Designing a nanobody against the iron transporter FeoA from Endozoicomonas

This site on FeoA poses a mixed chemical problem. A helix presents greasy side chains among positively charged ones, and beside it a strand offers backbone hydrogen bonds. A binder has to cover the nonpolar surface while giving any polar group it buries a partner. All structures and binding outcomes here are computed predictions, not measurements.

Target sequence: MTVTLGDLQTGEKAQVSAFKKAGSAYRRKLLAMGLTPGTCFTVCRVAPLGDPIQLQVRGFQLSLRRHEAAAVEVTRL

Starting nanobody: QLQLVESGGGLVQAGGSMRLSCAASRNTSDLVTGWHRQAPGKQRELVAKILGSITAYADSVKGRFTISRDNTKNTVYLQMNSLKVEDTAVYYCAAGETFFRFDYWGQGTQVTVSS

A model of the two together, with the target as the first chain:
């Protein structure tokens, strides 16, 4: 039922809602890079093999791996 | 206690390339590490940062600059291509544990891009 960042396509906008329990190993790094609950973003690019995924977050573009993206629960906007 | 030392700055012509290095006194793989710059009369701004496989770039440098890390040398690099006069600034290496605060800073290295 939960949509993750890894489920999104290029051009979609979303807001971070939570992190999956199974992704706890990535939580600290994602938070430290600025992907915090409540953060809004746009998916700029999903590489041809689905990895990495590029996001526009405020004034910067953030790039993460598919398995990291799969740990991020989001609400589509 | 962490010391960061930048190297590789200097004078380069527009359109040229330059690589900056940031040597750390100890392992920084668990820290957000990256580069900020400050041009004359401007506020310091983030250029690029890296933590593990996660990277971030300012819009003004995306596609031209690449941040990378060599874990065996405790060194973070900034490859700067297609340089513009507007890239002229003092570039600082910085590291921190959280997204809102960088606790450790280098002394800075001057990059000057001439037309």
């Amino acid at each position: 039922m939960t949509v993750t960042l890894g489920d999104l396509q290029t051009g979609e906008k979303a807001q971070v809602s939570a992190f999956k329990k199974a992704g706890s190993a990535y939580r600290r790094k994602l938070l430290a890079m600025g992907l915090t609950p409540g953060t809004c973003f746009t998916v700029c690019r999903v590489a041809p093999l689905g990895d990495p995924i590029q996001l526009q977050v405020r004034g910067f573009q953030l790039s993460l791996r598919r398995h990291e993206a799969a740990a991020v629960e989001v609400t589509r906007l | 206690q962490l010391q960061l030392v930048e190297s590789g700055g200097g004078l380069v012509q527009a359109g040229g390339s330059m690589r900056l290095s940031c040597a750390a006194s100890r392992n920084t793989s668990d820290l957000v590490t990256g580069w900020h710059r400050q041009a004359p009369g401007k506020q310091r701004e983030l250029v690029a940062k890296i933590l593990g496989s996660i990277t971030a770039y300012a819009d003004s440098v995306k596609g031209r600059f690449t941040i990378s890390r060599d874990n065996t040398k405790n060194t973070v690099y900034l490859q700067m291509n297609s340089l513009k006069v507007e890239d002229t600034a003092v570039y600082y290496c910085a590291a921190g544990e959280t997204f809102f605060r960088f606790d450790y800073w280098g002394q800075g290295t001057q990059v000057t891009v001439s037309s």

Numbering is sequential along each chain and follows no antibody scheme. In the starting model, the binder's CDR2 pairs with the target strand at Gln61 and Ser63, while all three CDRs touch the helix around target Met33. Each design is made from the best design so far, and its edits carry forward only if it improves on that.

1. Relative to the starting design, L51F+F99Y weakens the predicted association. In CDR2, Phe51 keeps leucine's contacts with target Lys29 and Met33 and adds Arg28 and Ala32. In CDR3, Tyr99 touches the same residues as phenylalanine did, and framework Asp59 gains a backbone hydrogen bond to target Gly59. These contacts do not explain the decline, and neither edit can be blamed alone.

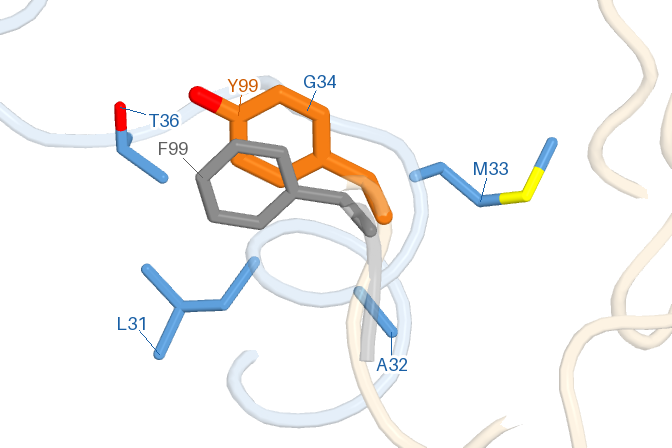
F99Y near target Ala32, Met33, Gly34 and Thr36, with the old side chain gray, the new one orange and target residues blue. The close-ups each come from a single predicted structure, whose polar contacts are dashed; some don't hold up in repeat predictions, and the text doesn't count them.

2. Per the model, S53R+T55V probably impairs recognition severely. Before these CDR2 edits, Ser53 rests against target Arg65 and hydrogen-bonds to Glu68, while Thr55 pairs with the backbone of target Ser63. Afterwards the binder cannot be placed reliably. An arginine beside Arg65 could bring crowding and repulsion, though losing the threonine hydroxyl may also matter.

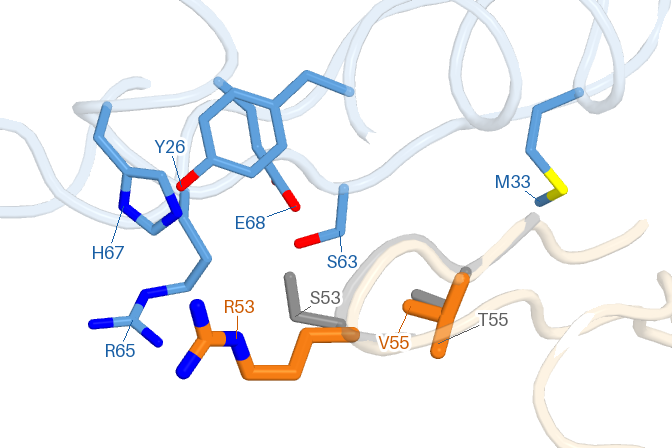
S53R+T55V with target Ser63, Arg65, His67 and Glu68.

3. The binder carrying Y57N outperforms the best design so far in predicted binding, and the edit is kept. This CDR2 position holds its backbone hydrogen bond to target Gln61 with either side chain. Binder Leu46 and Ala58 now reach target Phe60, and binder Asp59 pairs with target Gly59, while binder Val32 loses its helix contacts and Ala56 its contact with Phe60. Removing the ring may let this stretch settle better along the strand.

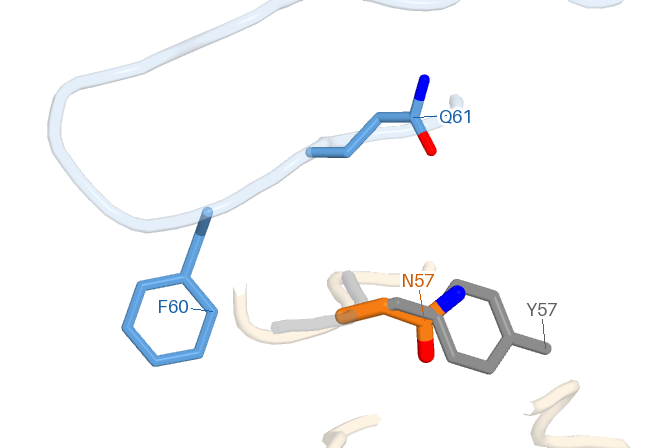
Y57N beside target Phe60 and Gln61.

4. When D30Y is introduced, the modelled complex is about as tight as before, so Asp30 stays. This CDR1 residue makes a backbone hydrogen bond to target Arg28 in both versions. The ring finds nothing new to touch, and the negative charge appears dispensable.

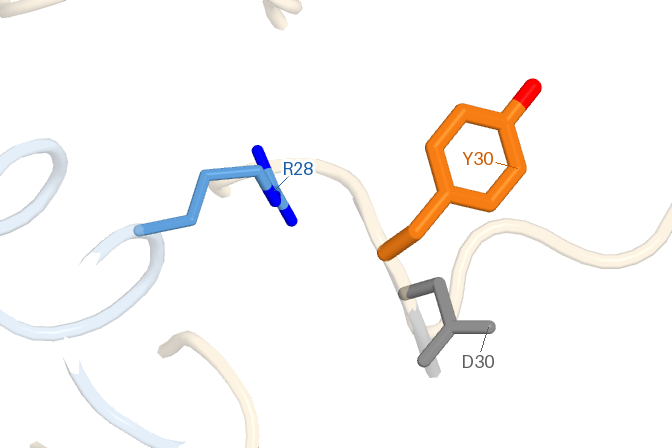
D30Y beside target Arg28.

5. Relative to the best design so far, I54Q+A56L greatly weakens the predicted association. In CDR2, Ile54 had nestled among target Lys29, Leu30, Met33, Leu64 and Glu68, with Ala56 against target Leu62. The variant has no trustworthy binding geometry. Glutamine may be too polar for that largely greasy pocket and leucine too large beside the strand, but their effects cannot be separated.

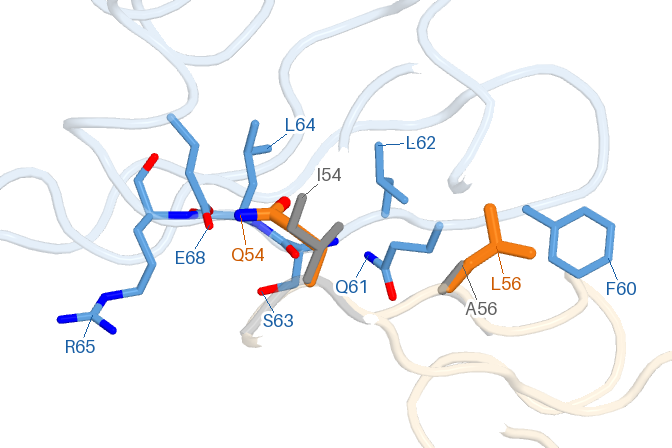
I54Q+A56L laid onto the earlier design's pose, near target Phe60, Leu62, Leu64 and Glu68.

6. Per the model, F99D probably enhances recognition, and it carries forward with Y57N. In the preceding best design, Phe99 leans on target Leu31 and Ala32 but lacks the backbone hydrogen bond to Ala32 seen at the start. Asp99 restores it and touches Ala32 and Met33. Binder Val32 also returns to the helix, and binder Lys49 reaches target Phe60. The smaller side chain plausibly lets CDR3 seat its backbone better.

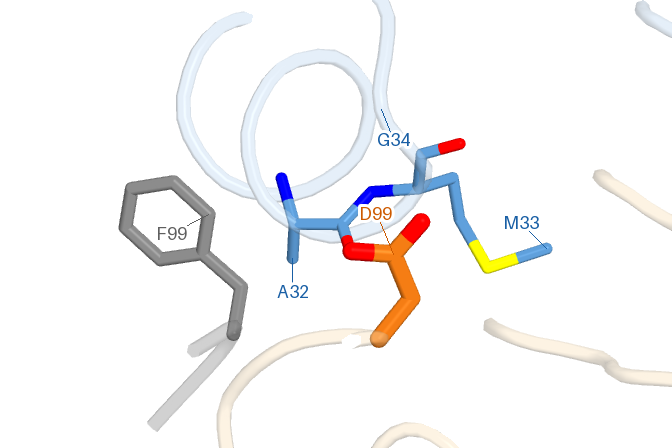
F99D near target Ala32, Met33 and Gly34, with the old binder laid onto the new pose.

7. The binder carrying D99A matches the best design so far in predicted binding, so Asp99 stays. Ala99 keeps the backbone bond to target Ala32 but gives up the packing against Ala32 and Met33, while binder Thr98 picks up a contact with Ala32. This suggests that the previous gain owes more to removing phenylalanine than to adding a charge.

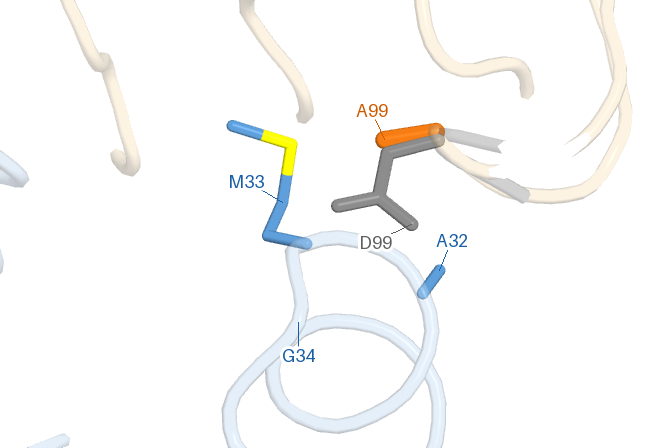
D99A with target Ala32, Met33 and Gly34.

8. When I50T+T55F is introduced, the computed complex is essentially no tighter or weaker, and neither edit is kept. CDR2 position 50 only grazes target Met33 with either residue. Phe55 preserves the backbone pairing with target Ser63 and also lies against that residue. At least in this combination, position 55 accepts a ring and can do without a hydroxyl.

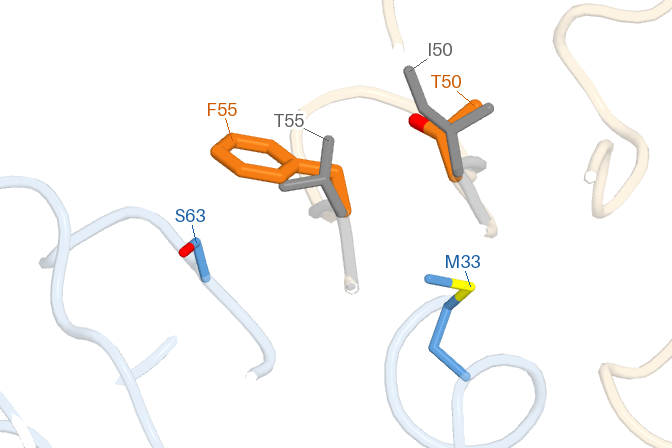
I50T+T55F with target Met33 and Ser63.

9. Relative to the best design so far, T55A weakens the predicted association. The backbone bond to target Ser63 survives, but binder Ser53 loses contact with target Arg65. Threonine and phenylalanine both favor an extended strand more than alanine does, so this side chain may help by holding CDR2 in shape.

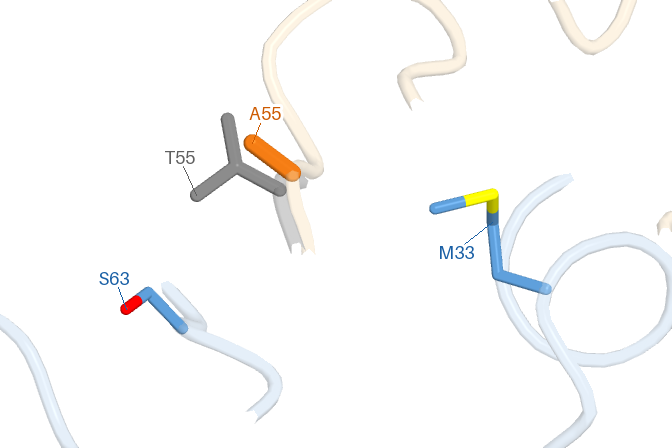
T55A with target Met33 and Ser63.

10. Per the model, A56V+N57Y probably impairs recognition by a wide margin. Val56 adds target Met33 to alanine's contacts with Phe60 and Leu62, and Tyr57 keeps the backbone bond to target Gln61. However, binder Leu46, Lys49 and Ala58 all lose touch with Phe60, as if the added bulk props the surfaces apart. Tyrosine has already fared worse than asparagine here, so valine's share is uncertain.

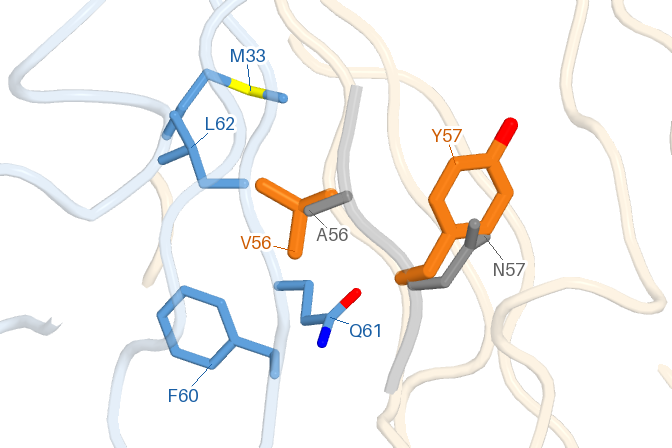
A56V+N57Y with target Met33, Phe60, Gln61 and Leu62.

11. The binder carrying I54N underperforms the best design so far in predicted binding. Asn54 hydrogen-bonds to target Lys29, Glu68 and the Ser63 backbone, but abandons isoleucine's nonpolar contacts with Leu30, Met33 and Leu62. Binder Ser53 also loses its bond to Glu68. An amide must shed water to form such bonds, so they probably cannot repay the lost hydrophobic packing.

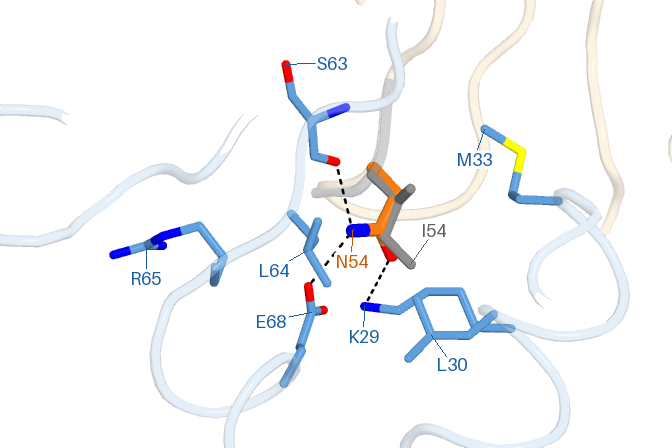
I54N among target Lys29, Leu30, Met33, Ser63 and Glu68.

12. When D30E+N57D is introduced, the predicted strength of the complex is about the same, and the pair is dropped. Glu30 keeps its backbone bond and adds salt bridges to target Arg28 and Lys29. Asp57 still pairs with target Gln61, although framework Lys62 no longer rests against that residue. Surface salt bridges often yield little because water competes for the charges, but the two edits could also offset each other.

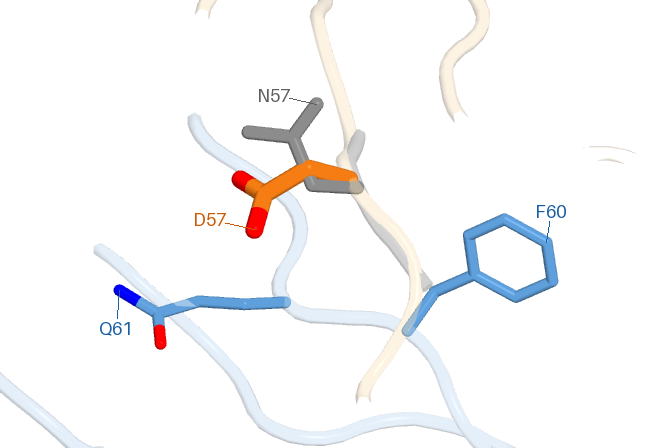
N57D beside target Phe60 and Gln61.

13. Relative to the best design so far, N57I does not appreciably alter the predicted association, so Asn57 stays. The backbone bond to target Gln61 persists, and binder Lys62 again loses its packing there. With amide, acidic and aliphatic side chains all tolerated at position 57, tyrosine's drawback looks like a matter of size or shape.

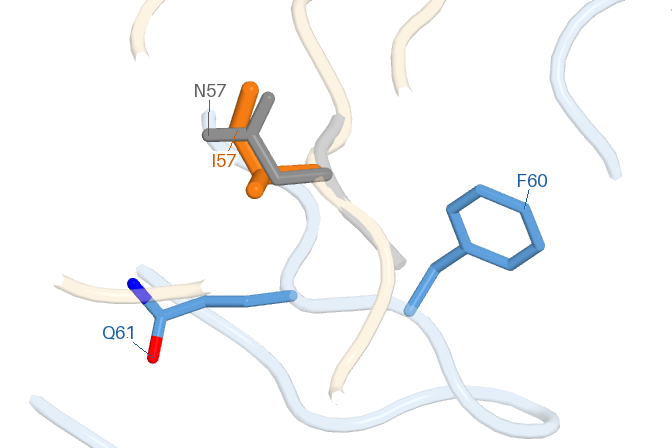
N57I beside target Phe60 and Gln61.

14. Per the model, I54F probably impairs recognition sharply. Like isoleucine, Phe54 touches target Lys29, Leu30, Met33 and Glu68, but it trades Leu62 for Leu64, and binder Ser53 comes away from target Arg65. Such similar contacts hardly account for so large a drop. A likely reading is that the rigid ring fits the pocket poorly despite being hydrophobic.

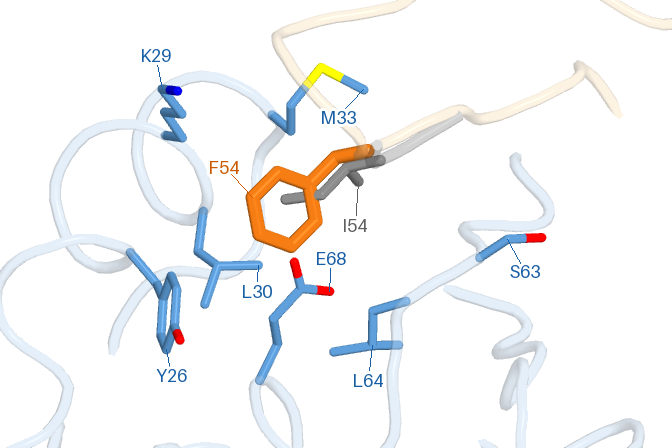
I54F among target Lys29, Leu30, Met33, Leu64 and Glu68.

15. The binder carrying A56G+F100T outperforms the best design so far in predicted binding, and both edits are kept. Where Ala56 pressed on target Phe60 and Leu62, Gly56 only brushes the surface. CDR3 position 100 has no consistent target contact before or after. Binder Thr98 takes over from Asp99 in packing against target Ala32, and binder Ile54 loses target Leu62. Glycine may ease crowding at the strand, or Thr100 may act through the shape of CDR3, so the credit goes to the pair.

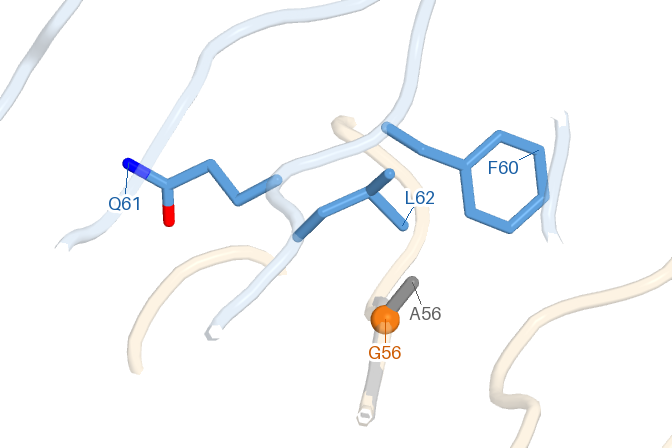
A56G with target Phe60, Gln61 and Leu62.

16. When I54V is introduced, the modelled complex is about equally tight, and Ile54 stays. Valine holds on to target Lys29 and Met33 but no longer reaches Leu30, Leu64 or Glu68. Binder Ser53 gains a hydrogen bond to Lys29, and binder Asp99 regains its packing on target Ala32. A slightly smaller branched aliphatic residue seems sufficient, perhaps helped by these adjustments.

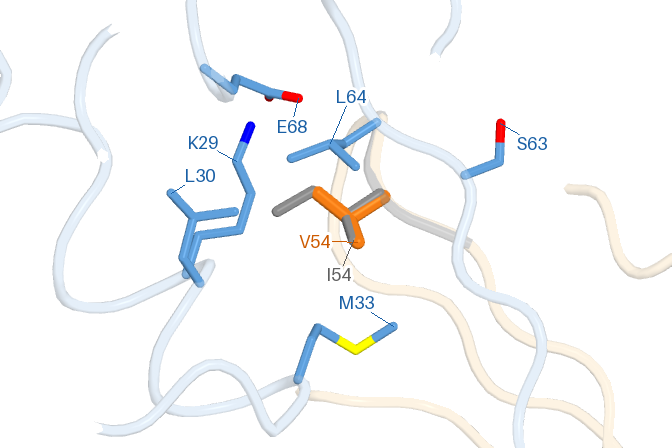
I54V among target Lys29, Leu30, Met33, Leu64 and Glu68.

17. Relative to the best design so far, D30A leaves the predicted association much as it was and is not kept. Alanine makes the same backbone hydrogen bond to target Arg28 as aspartate. Together with the tyrosine and glutamate variants, this suggests that the side chain here matters little.

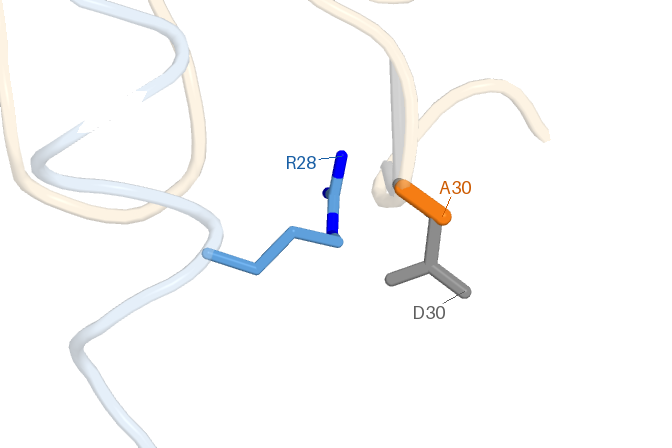
D30A beside target Arg28.

18. Per the model, D99H probably leaves recognition intact, so Asp99 again remains. His99 retains the backbone bond to target Ala32 and the contact with Met33, and adds Gly34. The position evidently needs no negative charge and can accept a small polar ring.

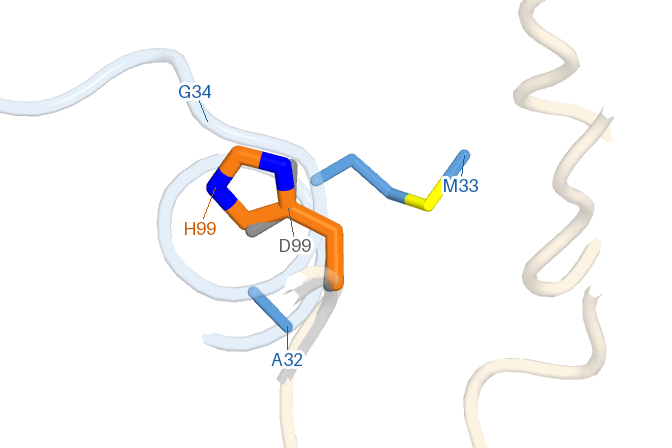
D99H with target Ala32, Met33 and Gly34.

19. The binder carrying I50V+E97D matches the best design so far in predicted binding, and neither edit is adopted. Before and after, binder position 50 only skims target Met33, and CDR3 position 97 scarcely meets target Arg28 and Ala32. Shortening two peripheral side chains without changing their character presumably disturbs little.

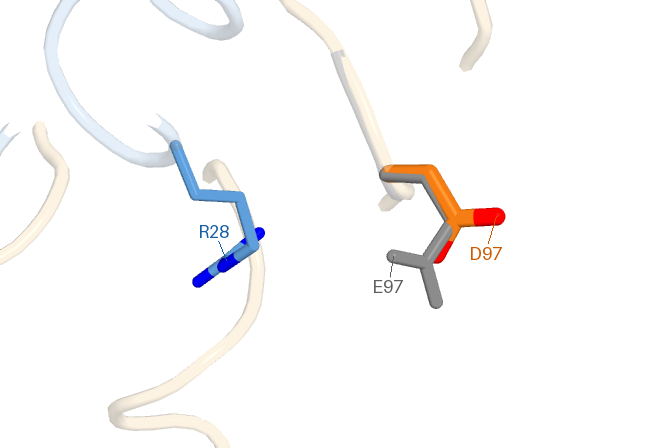
E97D near target Arg28.

The best design overall is design 15, which carries A56G+Y57N+F99D+F100T. It is predicted to bind far better than the starting nanobody, and its interface is modelled with confidence.

Final nanobody: QLQLVESGGGLVQAGGSMRLSCAASRNTSDLVTGWHRQAPGKQRELVAKILGSITGNADSVKGRFTISRDNTKNTVYLQMNSLKVEDTAVYYCAAGETDTRFDYWGQGTQVTVSS

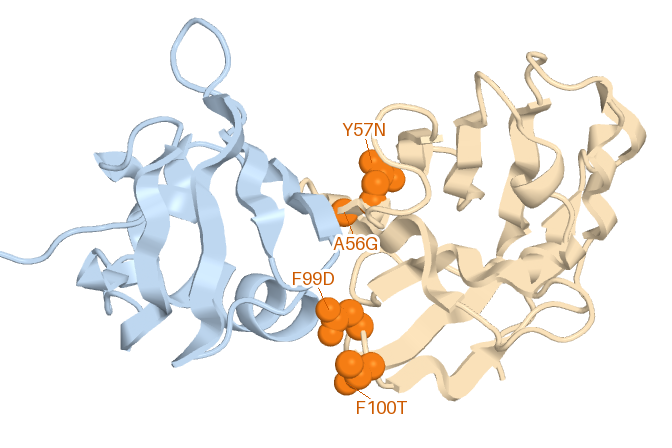
The whole final complex, with the target pale blue, the binder pale orange and the side chains that differ from the start as orange spheres.

For this target, the predictions favor a binder that brings its backbone up to both the strand and the helix. Binder positions 55, 57 and 59 pair with target Ser63, Gln61 and Gly59, while positions 30 and 99 make backbone hydrogen bonds to target Arg28 and Ala32. Around these bonds, binder Val32, Lys49 and Leu51 cover target Met33, and binder Leu46, Lys49 and Ala58 surround target Phe60.

The clearest side-chain preference is at binder position 54, where isoleucine or valine suits the pocket and asparagine or phenylalanine does not. The models also favor threonine over alanine at 55 and a residue smaller than tyrosine at 57. At 99, aspartate does better than phenylalanine, with alanine and histidine about equal to it. Paired edits point less firmly to keeping serine at 53 against target Arg65 and Glu68, and to a very small residue at 56, best as glycine together with Thr100. Positions 30, 50 and 97 tolerate the edits tried. The predictions argue against crowding the target strand or trading the packing at 54 for polar bonds, even when the edit adds contacts of its own.